Target, a DUF5615 domain-containing protein: MKFLVDMPLSPKTAKFLLSLGYDAIHLFEVSQITATDSEIIEMGKKQNRIILTMDLDFGTILAHTGASIPGVIIFRIRYATVDRVNFYLKKLLGTFTEGKIKNSVIVIEETRIRHRPLPIKSE

Starting binder, a nanobody (VHH) numbered sequentially along its chain: QVQLVESGGGLVQAGGSLRLSCAASRSISINYIMGWYRQAPGKQRELVADIDGDGGTFYADSVKGRFTIARDNAKNTAYLQMNSLKPEDTAVYYCNALDFEDSGPALWGQGTQVTVSS

The target site has a helical face, including Asp83, Arg84, Phe87, Tyr88, Lys91 and Thr95, and a strand carrying Arg112 and Ile113, preceded by the loop residues Glu110 and Thr111. The binder's CDR1, CDR2 and nearby framework meet the helical face, while CDR3 spans helix and strand. All structures and binding outcomes here are computational estimates, and none has been measured. Each trial mutates the parent, meaning the best binder so far, and is compared with it.

Trial 1. In CDR2, the binder's Asp52 rests against target Lys91. What does Asp52Tyr do?

Prediction: The mutation impairs binding in silico and is dropped. No reliable pose emerges, but a small acid may suit the neighboring lysine better than a bulky, neutral ring.

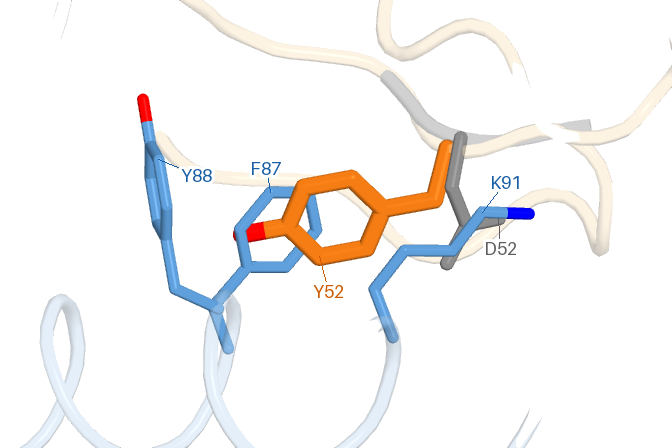
Asp52Tyr is overlaid on the parent's pose near target Phe87, Tyr88 and Lys91, with the old side chain gray, the new one orange and the target blue. These views use one predicted model apiece and draw its polar contacts as dashes; the text counts only contacts that most of the models share.

Trial 2. Asp50, also in the binder's CDR2, lies against target Phe87. How does Asp50Tyr fare?

Prediction: It underperforms in silico, and the parent stays. Its placement is uncertain; the large, rigid ring may be hard to fit beside the target's aromatic residues.

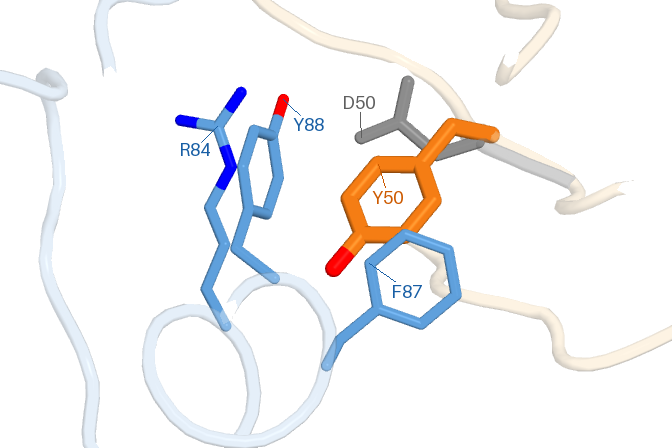
Asp50Tyr is overlaid on the parent's pose beside target Arg84, Phe87 and Tyr88.

Trial 3. The binder's CDR3 residue Glu101 only grazes target Thr95, Phe96, Lys100 and His115. What follows from Glu101Tyr?

Prediction: Tyrosine is predicted to impair binding and is not kept. With no dependable pose, contacts cannot explain this, though losing a negative charge near target Lys100 could matter.

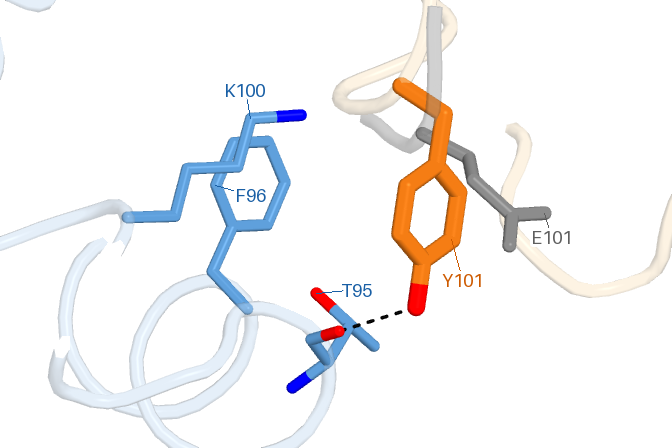
Glu101Tyr is shown with target Thr95, Phe96 and Lys100.

Trial 4. Gly56 in the binder's CDR2 makes only glancing contact with target Phe87. What is the effect of Gly56Leu?

Prediction: The variant underperforms in silico and is set aside. It cannot be placed with confidence, so the cause is unclear, but a hydrophobic side chain near target Phe87 is evidently no automatic gain.

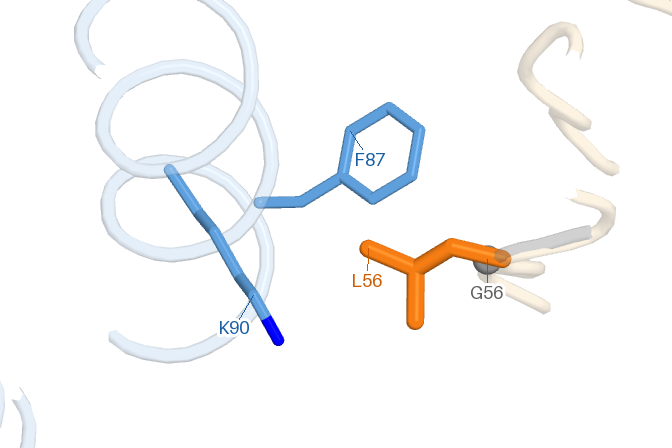
Gly56Leu appears beside target Phe87 and Lys90.

Trial 5. In the binder's CDR1, Asn31 touches target Thr95, and Ile33 meets target Phe87 and Lys91. Its CDR3 residue Phe100 nestles among target Tyr88, Lys91, Leu92, Thr95 and Ile113. How does Asn31His + Ile33Thr + Phe100Leu compare?

Prediction: The set is predicted to impair binding, leaving the parent in place. There is no trustworthy pose. Shrinking two hydrophobic side chains may loosen the packing, although no single mutation can be blamed.

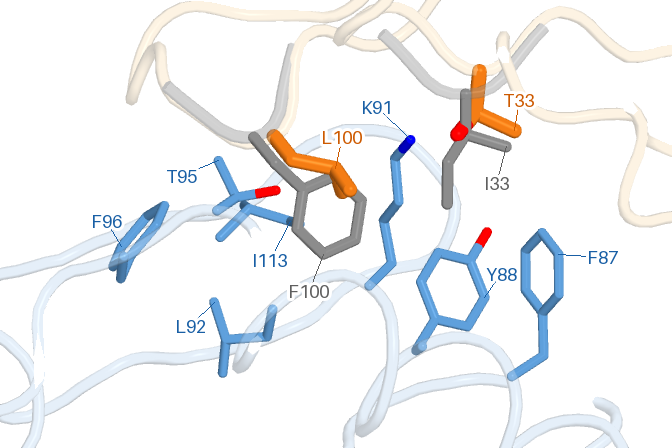
Ile33Thr and Phe100Leu are shown with target Phe87, Tyr88, Lys91, Leu92, Thr95, Phe96 and Ile113.

Trial 6. The binder's CDR2 residue Phe58 covers target Asp83, Arg84 and Phe87. What happens with Phe58Ser?

Prediction: Computed binding is about the same, and the parent is retained. Of those partners, serine keeps only Phe87. Elsewhere, binder Asp52 gains contact with target Phe87, and binder Lys64 forms a salt bridge with target Asp83, which may offset the lost packing.

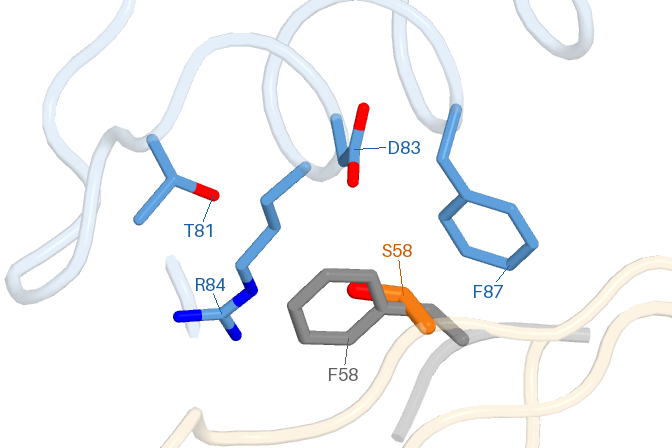
Phe58Ser is drawn with target Thr81, Asp83, Arg84 and Phe87.

Trial 7. Ile30 in the binder's CDR1 hydrogen-bonds through its backbone to target Lys91. What does Ile30Trp change?

Prediction: The variant roughly matches the parent in silico and is not adopted. A backbone contact might be indifferent to the side chain, but the pose is too uncertain to show whether the bond survives.

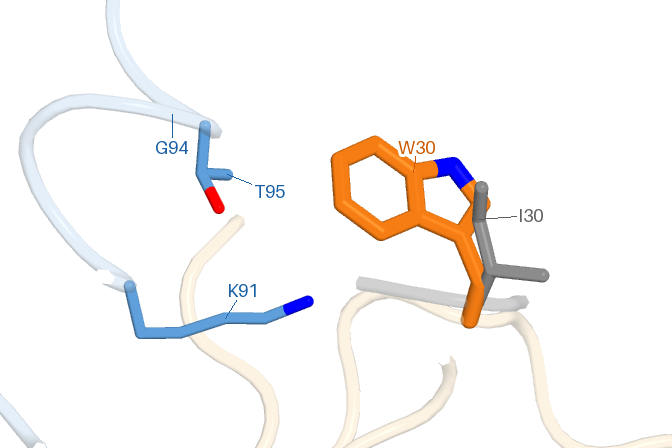
Ile30Trp is shown near target Lys91, Gly94 and Thr95.

Trial 8. In CDR3, the binder's Ala106 sits against target Thr111, and their backbones share a hydrogen bond. How does Ala106Asn perform?

Prediction: Asparagine is predicted to impair binding, so alanine stays. No reliable pose is available; where two backbones approach this closely, a larger polar side chain may get in the way.

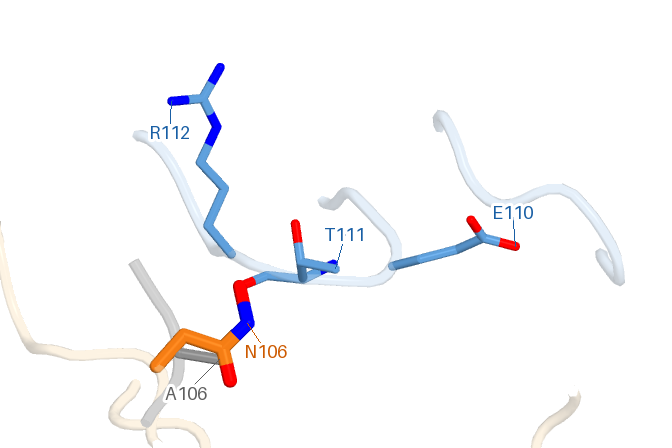
Ala106Asn appears with target Glu110, Thr111 and Arg112.

Trial 9. The binder's Asp50 still lies against target Phe87. What comes of Asp50Glu?

Prediction: This mutation is predicted to improve binding greatly, and the variant becomes the parent. Glu50 forms a salt bridge with target Arg84, packs against target Phe87 and Tyr88, and hydrogen-bonds to Tyr88. Binder Ser103 also gains a hydrogen bond to the backbone of target Ile113. The extra methylene probably supplies reach that aspartate lacks, without tyrosine's bulk.

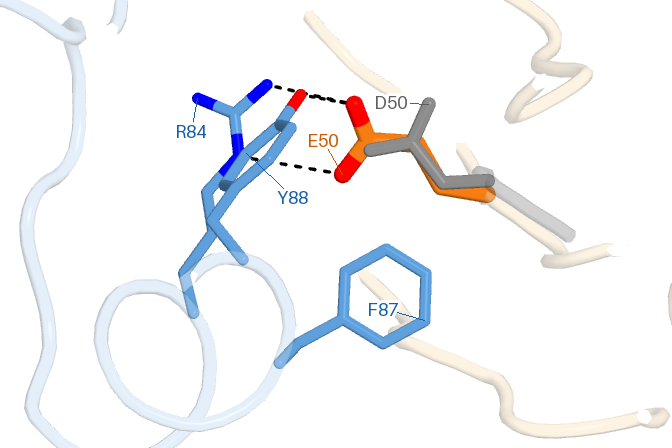
Asp50Glu is shown with target Arg84, Phe87 and Tyr88.

Trial 10. The binder's Glu50 now engages target Arg84, Phe87 and Tyr88. What is the result of Glu50Ile?

Prediction: The two are about level in silico, and glutamate is kept. Isoleucine loses the salt bridge and hydrogen bond but still packs against both target rings. Binder Trp108 gains contact with target Thr111, while binder Arg45 loses a backbone hydrogen bond to target Arg78. Fitting against the rings with a medium-sized side chain may therefore matter more than charge.

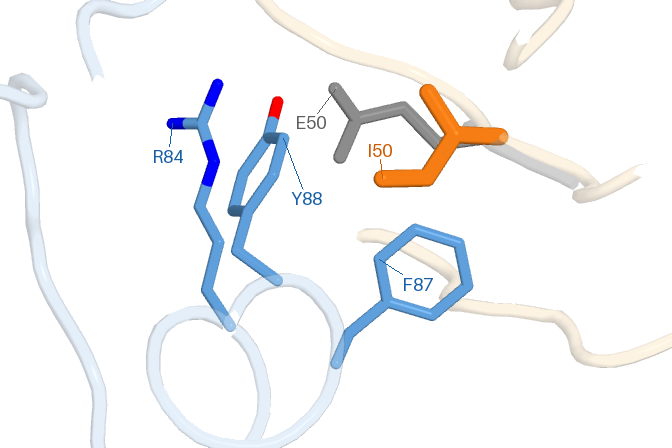
Glu50Ile is drawn beside target Arg84, Phe87 and Tyr88.

Trial 11. In the binder's CDR3, Ser103 hydrogen-bonds through its backbone to target Arg112 and also bonds to the backbone of target Ile113. How does Ser103Val fare?

Prediction: Valine outperforms serine in silico and is carried forward. It exchanges those bonds for packing against target Phe96 and Ile113, while binder Gly104 gains a backbone-to-backbone hydrogen bond with Ile113. A branched, nonpolar side chain likely suits this hydrophobic patch and may help align the loop with the strand.

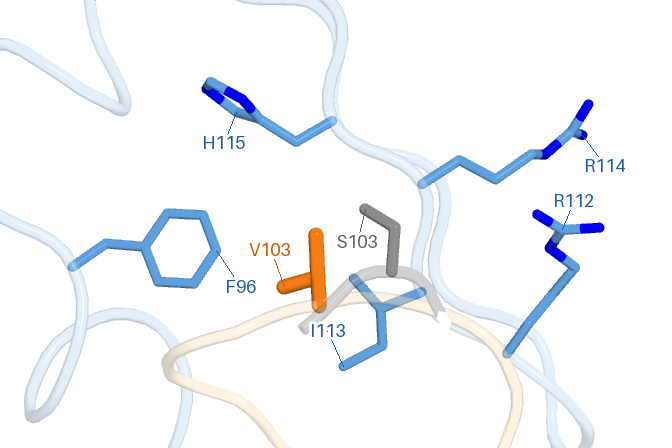
Ser103Val is shown with target Phe96, Arg112, Ile113, Arg114 and His115.

Trial 12. The binder's Ile33 touches target Phe87, Tyr88 and Lys91, and its Phe100 remains among target Tyr88, Lys91, Leu92, Thr95 and Ile113. What does Ile33Pro + Phe100Tyr do?

Prediction: The pair is predicted to impair binding severely and is discarded. No dependable pose results. Proline could distort the backbone, or the added hydroxyl could sit poorly in a largely nonpolar pocket; the trial cannot separate these possibilities.

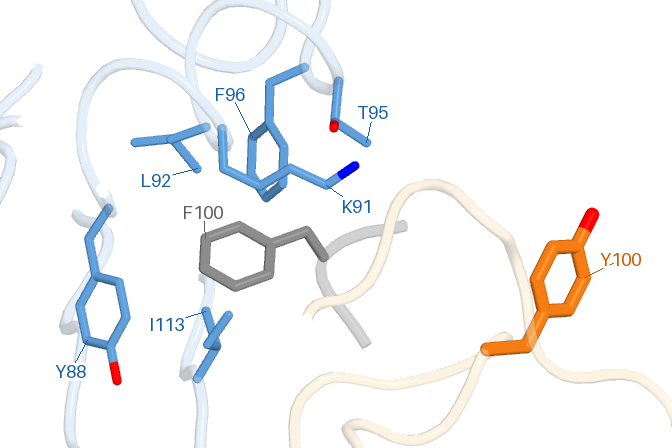
Phe100Tyr is overlaid on the parent's pose among target Tyr88, Lys91, Leu92, Thr95, Phe96 and Ile113.

Trial 13. The binder's Asn31 contacts target Thr95, and in this parent its Phe58 meets target Asp83 and Arg84. How does Asn31Ser + Phe58Leu compare?

Prediction: Together they are predicted to improve binding, and both enter the parent. Ser31 only brushes target Lys91 and Thr95, while Leu58 holds target Asp83 and Arg84 and adds Phe87. Leucine may fit the helical face more snugly, but neither mutation is tested alone.

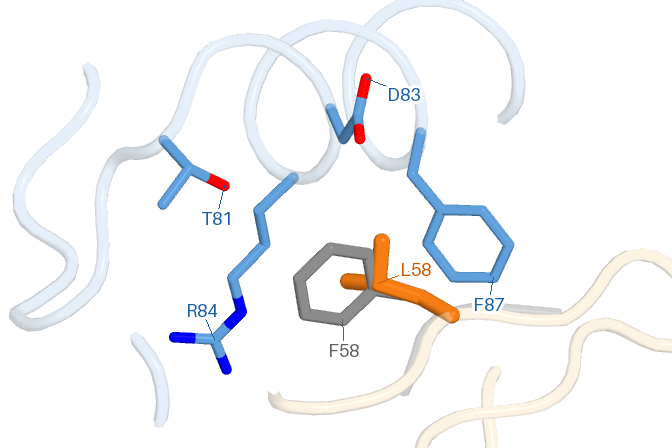
Phe58Leu appears with target Thr81, Asp83, Arg84 and Phe87.

Trial 14. The binder's Leu58 lies on target Asp83, Arg84 and Phe87. In CDR3, its Leu98 contacts target Arg112 and Ile113, and its Ala106 pairs with target Thr111. What follows from Leu58Glu + Leu98Gly + Ala106Arg?

Prediction: The combination underperforms by a wide margin in silico, and the parent stands. Without a reliable pose, the causes are conjecture: Glu58 may repel target Asp83, Gly98 removes side-chain packing, and Arg106 may crowd the backbone pairing.

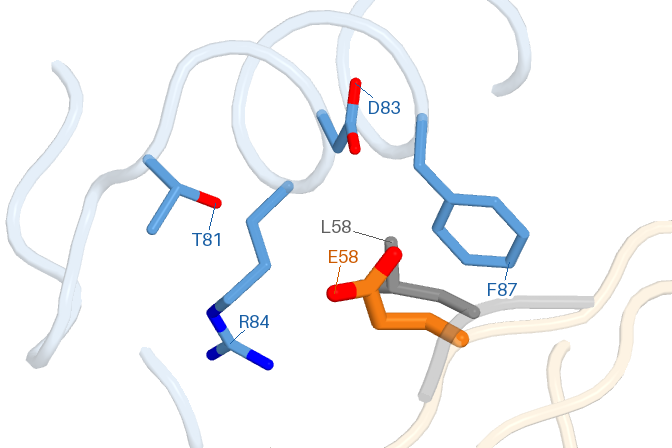
Leu58Glu is drawn with target Thr81, Asp83, Arg84 and Phe87.

Trial 15. The binder's Gly56 grazes target Phe87, its CDR3 residue Asn96 grazes target Glu110, and its Leu98 rests on target Arg112 and Ile113. What is the effect of Gly56Arg + Asn96His + Leu98Gln?

Prediction: The variant outperforms the parent in silico and replaces it. Arg56 packs against target Phe87 and Lys90, despite sharing the lysine's charge. His96 hydrogen-bonds to the backbone of target Glu110, and Gln98 keeps leucine's partners. Binder Tyr37 and Glu101 gain packing against target Glu110 and Thr95, respectively, while binder Glu50 loses its salt bridge. The broader contact may outweigh these electrostatic costs, though the credit cannot be divided among the mutations.

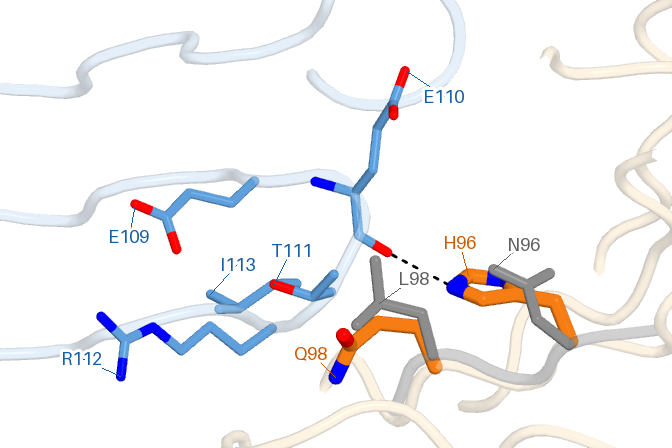
Asn96His and Leu98Gln are shown with target Glu109, Glu110, Thr111, Arg112 and Ile113.

The best design overall carries Asn31Ser + Asp50Glu + Gly56Arg + Phe58Leu + Asn96His + Leu98Gln + Ser103Val. It far outperforms the starting binder in silico, and its interface is modelled with confidence.

Final binder: QVQLVESGGGLVQAGGSLRLSCAASRSISISYIMGWYRQAPGKQRELVAEIDGDGRTLYADSVKGRFTIARDNAKNTAYLQMNSLKPEDTAVYYCHAQDFEDVGPALWGQGTQVTVSS

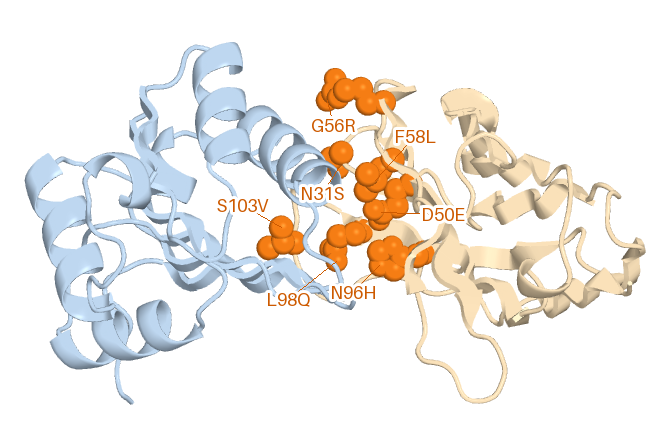
The whole final complex shows the target in pale blue and the binder in pale orange, with side chains that differ from the start as orange spheres.

On the target's helical face, the predictions favor close packing around Phe87, Tyr88 and Lys91. Binder position 50 does best with a medium-sized side chain that reaches both rings, either glutamate or isoleucine. Binder Ile33 and Phe100 appear worth preserving, although they are only changed in combinations, and aspartate is preferred to tyrosine at 52. Position 58 needs no aromatic ring, and leucine serves in the best design. The binder's framework adds polar anchors: Tyr37 to target Arg84, Gln44 to target Arg78, and Lys64 to target Asp83.

Along the target's strand and adjoining loop, the predictions favor backbone pairing through binder Gly104 and a small Ala106, with a nonpolar Val103 against target Phe96 and Ile113. Binder His96 and Gln98, like Arg56 on the helical side, are supported only as a set.

The predictions argue against tyrosine at binder positions 50, 52 and 101, leucine at 56, and asparagine at 106. More tentatively, they disfavor an acid at 58, glycine at 98 and arginine at 106. Added bulk alone brings no predicted gain here; the favored side chains reach nearby target surface while leaving room for the backbones to pair.